# Editing a minibinder against a probable Bacteroidota aminopeptidase

The target was a probable aminopeptidase from Bacteroidota.

Target sequence: MVYHGADDNASGTAALLEIAEKLISKQDQLKRSVLFIAFGAEEQGLLGSKYFVENPLIPLSQIKLMINMDMVGRLNDKKHVYAGGAGTFTNGVDFMKNLGKSLGLNPIVHAGSVGGSDHVSFYKKNISVLGVHTGGHPQYHTPEDTLELINLEGEKLVCEYVFQTILNKASTPNNIEFINQD

Starting binder: RLFIVFNREFAALFFHPEDDDPDVILVAQGALAPSPPNREERRRRLREIFERLRAIFEAFLRRRRRQ

In silico complex, binder last:
Amino acid sequence: MVYHGADDNASGTAALLEIAEKLISKQDQLKRSVLFIAFGAEEQGLLGSKYFVENPLIPLSQIKLMINMDMVGRLNDKKHVYAGGAGTFTNGVDFMKNLGKSLGLNPIVHAGSVGGSDHVSFYKKNISVLGVHTGGHPQYHTPEDTLELINLEGEKLVCEYVFQTILNKASTPNNIEFINQD
Amino acid sequence: RLFIVFNREFAALFFHPEDDDPDVILVAQGALAPSPPNREERRRRLREIFERLRAIFEAFLRRRRRQ
Repeated sequence: MVYHGADDNASGTAALLEIAEKLISKQDQLKRSVLFIAFGAEEQGLLGSKYFVENPLIPLSQIKLMINMDMVGRLNDKKHVYAGGAGTFTNGVDFMKNLGKSLGLNPIVHAGSVGGSDHVSFYKKNISVLGVHTGGHPQYHTPEDTLELINLEGEKLVCEYVFQTILNKASTPNNIEFINQD
Repeated sequence: RLFIVFNREFAALFFHPEDDDPDVILVAQGALAPSPPNREERRRRLREIFERLRAIFEAFLRRRRRQ
């Protein structure tokens, strides 16, 4: 049984738009391009991300890191935020741990765990990935704990976590190298 | 520089700084829920996202003209 937030993609969309808006205010700091993308689900369960990597808007070799947000509106009282695939890019595990702590979050960072969402399609093309979410852990023994529709302050913290990741990776000259986690 | 893309599979907004070497950080929301909104509902949601991205893009262009 899968308890994806099947009816809950609104938090990821809101986060994407908020981050894009904030990035405009910081554009003078950027050394790398940033591509914001909202994937549609295709008929018959095809992922929009699979379509993208097969028909890319830009050469895939130019994409140094793909950051995927899914279910970011359900931060719990202990502020557990999950960051998967952090081992796929240079110093990613330590970076995500330290950044999350500095923002008052409780990051649960996995070097691997690249499956289950749109970033899988990119990892299969040897692109570094990061998946950020607040749910989908076995802690959801009851569906009510996922409600809850209202942790707006938690969502803002997670947005900041992702935004600061983007800002760091797009505004520093440090190389981002792909690291296989198989 | 900025440009946007909308098609049946995704809506995208691309920030490209004025530097000429385009290393890219791609930022995505995960797939829209696989729940069974019909095809028209999926397209409507994606169009709504596109219009909000477009609004962000147009605000950016107005700000650049004033500077």

All structures and binding effects described here were computed, not measured.

## Trial 1: L32P

Binder Leu32, in the loop after strand 3, lay against target Asn9 and Gly40. L32P was predicted to enhance affinity over the starting design. The proline only grazed target Asp8, Asn9 and Ala41, so the benefit probably came from a stiffer loop. This variant became the template, the best design so far and the basis for further edits.

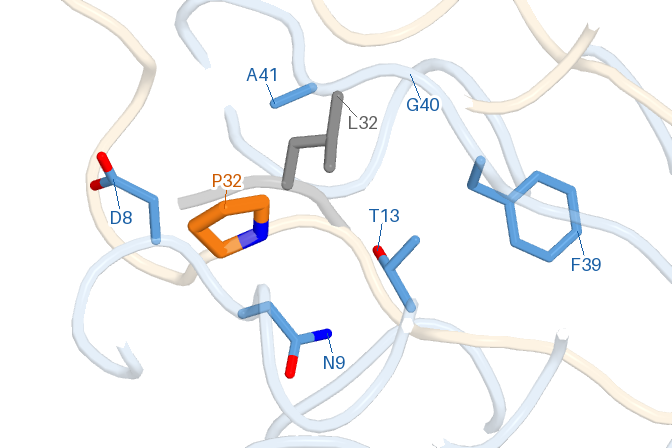
L32P near target Asp8, Asn9, Gly40 and Ala41, with the old side chain gray, the new one orange and target residues blue. In every panel, a dashed line is a polar contact in that particular model; some don't hold up in repeat predictions, and the text doesn't count them.

## Trial 2: A31L

In the same loop, binder Ala31 touched target Ala41 and hydrogen-bonded through its backbone to Asp118. The computed effect of A31L on binding was unfavorable. Leucine traded both contacts for a backbone bond to target Phe39, while binder Gln29 lost a hydrogen bond to that residue. The extra bulk may have displaced the loop.

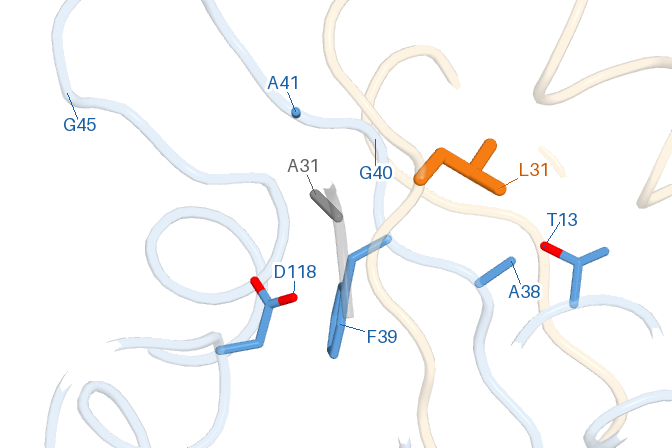
A31L with target Phe39, Ala41 and Asp118.

## Trial 3: P32G

The template's Pro32 sat lightly against target Asp8, Asn9 and Ala41. P32G disfavored binding in the model. Glycine brushed target Asp70 and Ser117 instead. Since proline had now outperformed both a larger and a smaller residue, backbone restraint seemed its likeliest contribution.

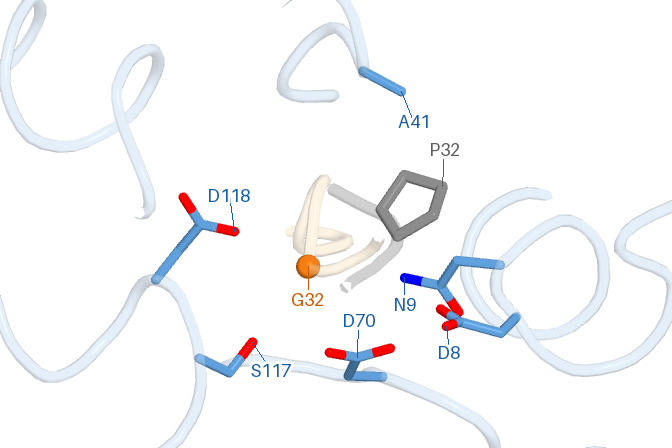
P32G with target Asn9, Ala41, Asp70 and Ser117.

## Trial 4: I49Y

Ile49, on the binder's helix, rested on target Thr13 and Ala38. Compared with the template, I49Y was predicted to reduce affinity. Tyrosine left both partners to contact and hydrogen-bond with target Asn9, and binder Val27 and Ala28 each lost some packing. The polar bond apparently did not repay the loss of isoleucine's fit.

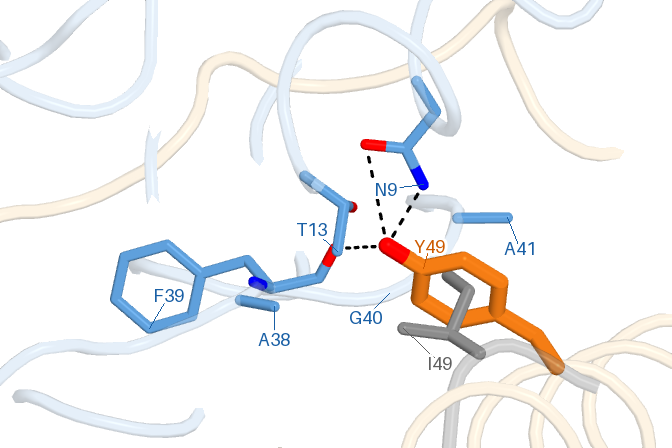
I49Y with target Asn9, Thr13 and Ala38, the old binder laid onto the new pose.

## Trial 5: A11D and I56F

Binder Ala11, in strand 2, paired with the backbone of target Ala38, while helix residue Ile56 lay across target Leu17, Ala20, Glu21 and Ile24. The predicted effect of A11D with I56F was strongly unfavorable. The complex could not be modelled reliably, leaving no contacts to interpret. A charge beside the paired strands or a ring crowding the helices could have been responsible, but neither edit was tested alone.

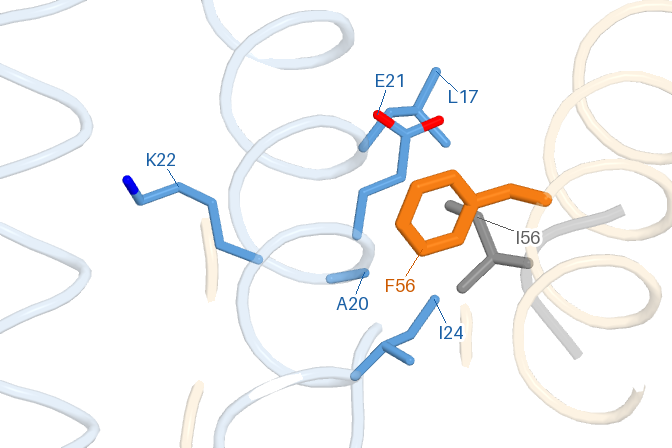
I56F with target Leu17, Ala20, Glu21 and Ile24, the variant laid onto the template's pose.

## Trial 6: P22I

Binder Pro22, in the loop leading into strand 3, touched target Gln62. P22I strongly disfavored binding in the prediction, and the binder's placement became uncertain. So modest a contact hardly explained the loss; perhaps proline set the turn that aligned the following strand.

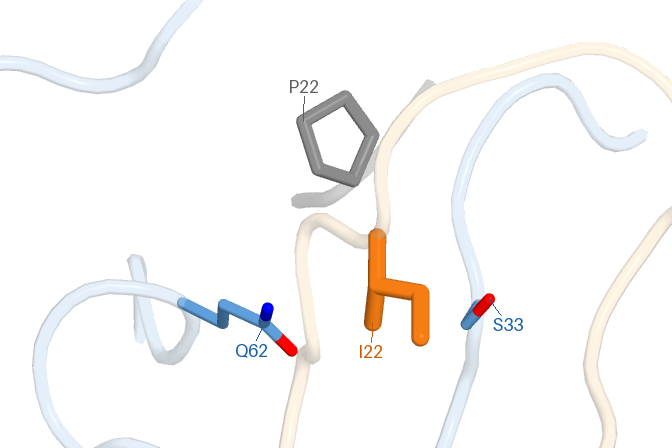
P22I with target Ser33 and Gln62.

## Trial 7: L26A and A59G

Binder Leu26, on strand 3, filled a pocket of target Leu35, Ile37, Phe52, Ile63, Met66 and Phe122. Ala59, on the binder's helix, just reached target Ile24. Together, L26A and A59G were predicted to lower affinity. Ala26 kept the backbone bonds to target Leu65 and Ile67 but packed only against Met66, and Gly59 had no consistent partner. Emptying the pocket was a plausible cause, though glycine could also have weakened the helix.

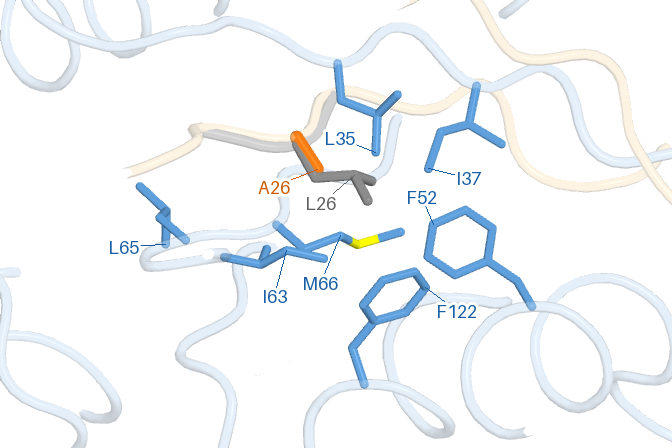
L26A with target Leu35, Ile37, Phe52, Ile63, Met66 and Phe122.

## Trial 8: E9Y

Binder Glu9, in the loop before strand 2, bonded to the backbone of target Gly40, touched Tyr51 and lay near Glu42. The computed effect of E9Y on binding was favorable. Tyrosine kept the Gly40 and Tyr51 contacts and added target Gly48. Relief of repulsion between the glutamates and broader packing by the ring probably both helped. E9Y joined L32P in the template.

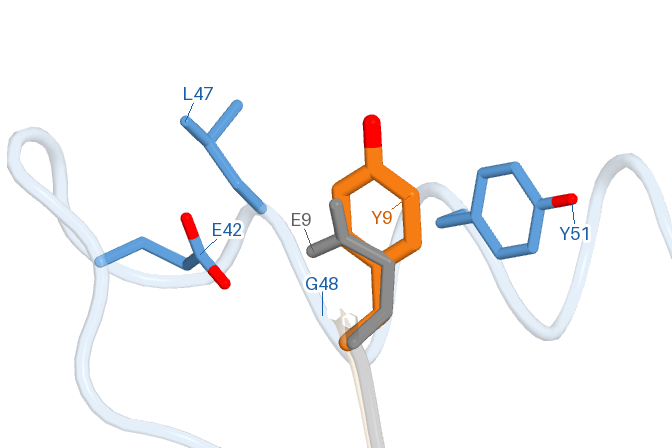
E9Y with target Glu42, Leu47, Gly48 and Tyr51.

## Trial 9: A11V and A28M

Binder Ala11 paired with target Ala38, while Ala28, on strand 3, touched target Phe39 and paired with Ile67 and Met69. A11V with A28M strongly disfavored binding in the model. The backbone bonds survived, and methionine also reached target Ser49, Met66, Asn68 and Phe122, but binder Tyr9, Ala12 and Leu13 lost some packing. Crowding along the strands was a possible reason, though it could not be assigned to either edit.

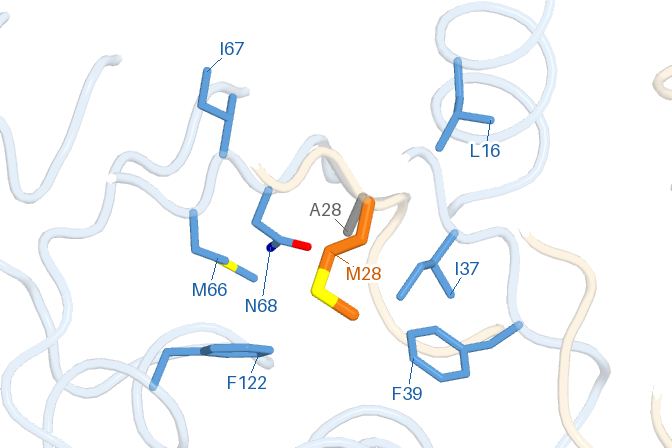
A28M with target Phe39, Met66, Asn68 and Phe122.

## Trial 10: G30R

Binder Gly30, just past strand 3, hydrogen-bonded through its backbone to target Asn9, Asn68 and Met69. G30R was predicted to weaken binding relative to the template. Arginine formed salt bridges with target Asp8 and Asp70, but the Asn68 bond disappeared, and binder Pro32 and Pro34 lost contacts. The loop may have needed glycine's small size or conformational freedom more than charge pairing.

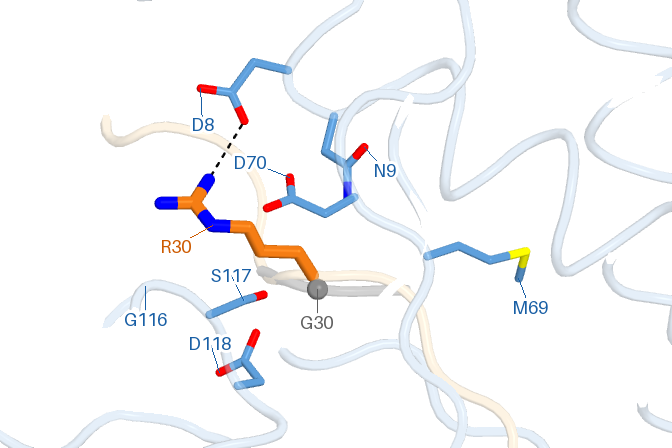
G30R with target Asp8, Asn9, Met69 and Asp70.

## Trial 11: L26F

Binder Leu26 still occupied the hydrophobic pocket that included target Leu35, Phe52 and Phe122. The modelled effect of L26F on binding was unfavorable. Phenylalanine kept all of leucine's partners and added target Phe39, whose backbone bond to binder Gln29 was lost. The ring was probably large enough to disturb the neighboring strand pairing.

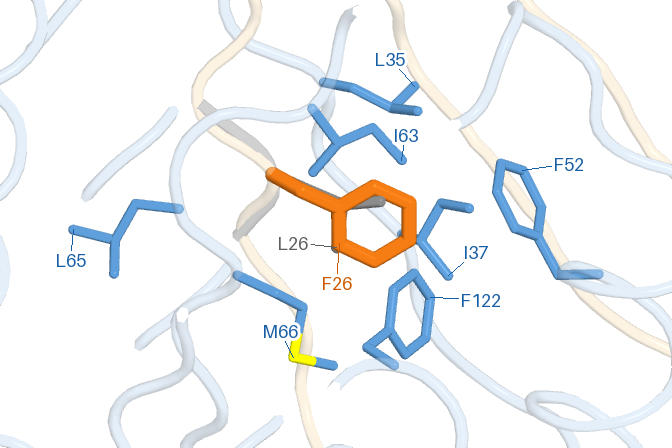
L26F with target Leu35, Ile37, Phe52 and Phe122.

## Trial 12: P17A and V27A

Binder Pro17, in the loop after strand 2, lay along target Leu30 through Ser33. Val27, on strand 3, touched target Leu16, Phe36 and Ile166 and paired with Leu35 and Ile37. P17A with V27A favored binding in the prediction, and both entered the template.

Ala17 gained a backbone hydrogen bond to target Ser33, plausibly through the amide hydrogen that proline lacks. Ala27 gave up only Leu16, while binder Phe3 newly met target Leu35 and Ile58. Either the added bond or an easier strand fit could have explained the gain.

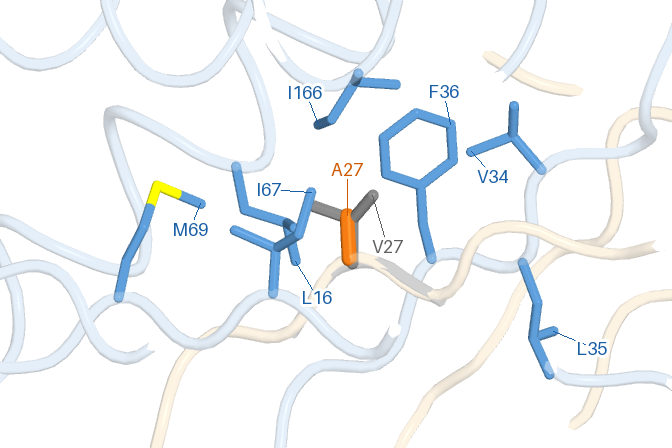
V27A with target Leu16, Phe36 and Ile166.

## Trial 13: G30R

In the updated template, Gly30 made backbone hydrogen bonds to target Asn9 and Met69. G30R was again predicted to reduce affinity. Arginine kept both bonds and formed a salt bridge with target Asp70, but binder Gln29 lost its hydrogen bond to target Thr13, and Pro32 left target Asn9. As before, accommodating arginine seemed to disturb the loop.

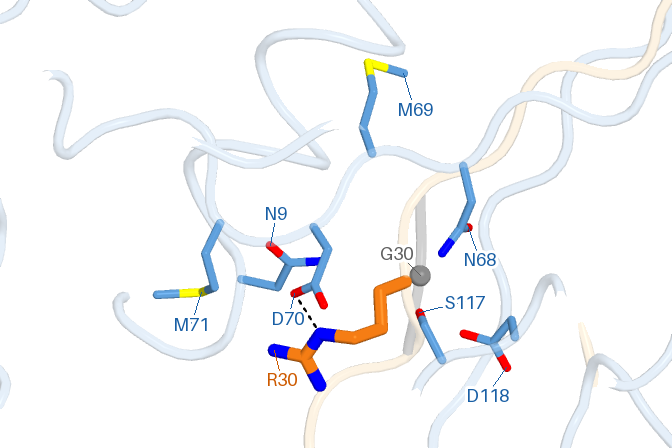
G30R with target Asn9, Met69, Asp70 and Ser117.

## Trial 14: L26V

Binder Leu26 contacted target Leu35, Ile37, Ile63 and Met66, along with the rings of Phe52 and Phe122. L26V had an essentially neutral computed effect on binding, and the template kept leucine. Valine lost both aromatic partners but held the others and the backbone pairing, suggesting that a medium aliphatic side chain sufficed.

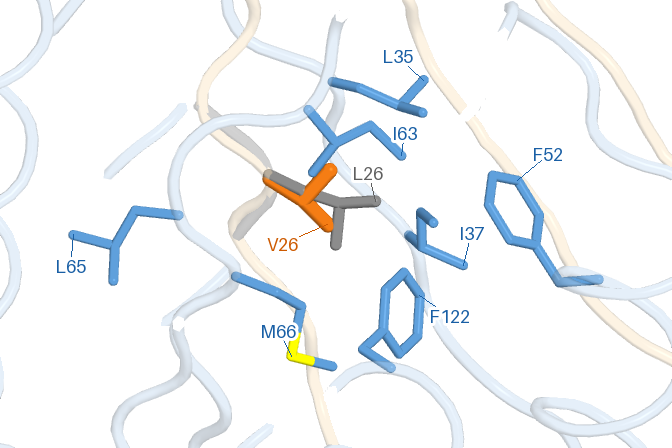
L26V with target Leu35, Ile37, Phe52, Ile63, Met66 and Phe122.

## Trial 15: R39K and L46F

On the binder's helix, Arg39 formed a salt bridge with target Glu43, and Leu46 touched target Gly40. R39K with L46F disfavored binding in the model. Lysine scarcely reached Glu43, whereas phenylalanine spread over target Ala38, Phe39 and Gly40. The cost could have come from the missing salt bridge, the bulkier ring or both.

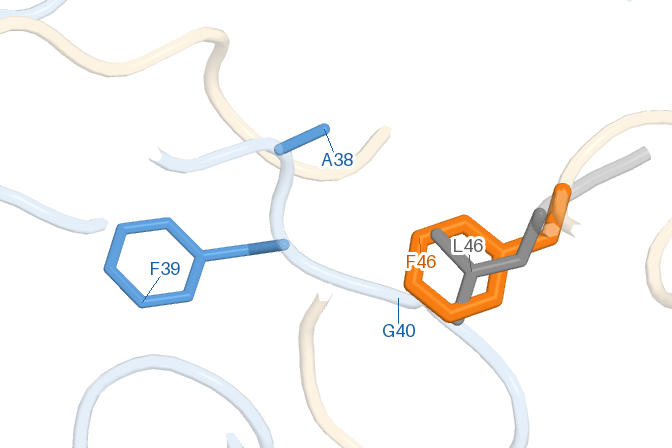
L46F with target Ala38, Phe39 and Gly40.

## Trial 16: I49V

In this template, helix residue Ile49 leaned on target Thr13. I49V was predicted to lower affinity. Valine kept that contact, but binder Gln29 lost its packing against target Ala38 and a hydrogen bond to the backbone of Phe39. With tyrosine also disfavored, isoleucine's size may have best supported the nearby strand 3.

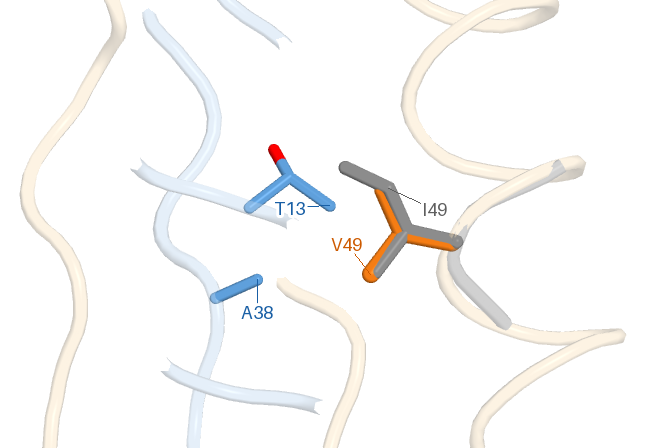
I49V with target Thr13 and Ala38.

## The final design: E9Y, P17A, V27A and L32P

The best design was the template from trial 12. It was predicted to bind far better than the starting binder, and its interface was modelled with confidence.

Final binder: RLFIVFNRYFAALFFHAEDDDPDVILAAQGAPAPSPPNREERRRRLREIFERLRAIFEAFLRRRRRQ

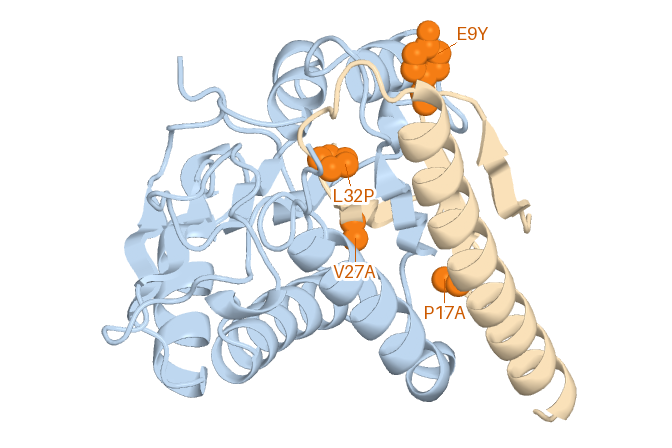
The final complex, with the target pale blue, the binder pale orange and the side chains changed by E9Y, P17A, V27A and L32P as orange spheres.

## What the predictions favored

The modelled interface rested on backbone pairing. Binder strand 3 ran between target segments Ser33 to Phe39 and Gln62 to Met69, and strand 2 paired along the other side of the first segment. Binder Phe3, Phe10, Phe14 and Phe15 added aromatic packing. On the helix, Ile56 covered target Leu17, Ala20 and Ile24, while Arg39 and Arg42 paired with target Glu43.

Along the binder's strands, the predictions favored modest side chains: leucine or valine at 26, and alanine at 11, 27 and 28, although those alanines were judged only through paired edits. In the loops they favored tyrosine over an acid at 9, proline at 22 and 32, glycine at 30 and alanine at 31. Alanine at 17 was favored in combination with V27A, and isoleucine suited helix position 49 better than valine or tyrosine.

The main thing to avoid was added bulk in strand 3 and the loop positions just beyond it, 30 and 31, where new packing or salt bridges came with losses nearby. The largest predicted penalties followed P22I and the pairs A11D with I56F and A11V with A28M. Overall, the predictions favored side chains that appeared to preserve strand pairing and loop shape, even when alternatives touched more of the target.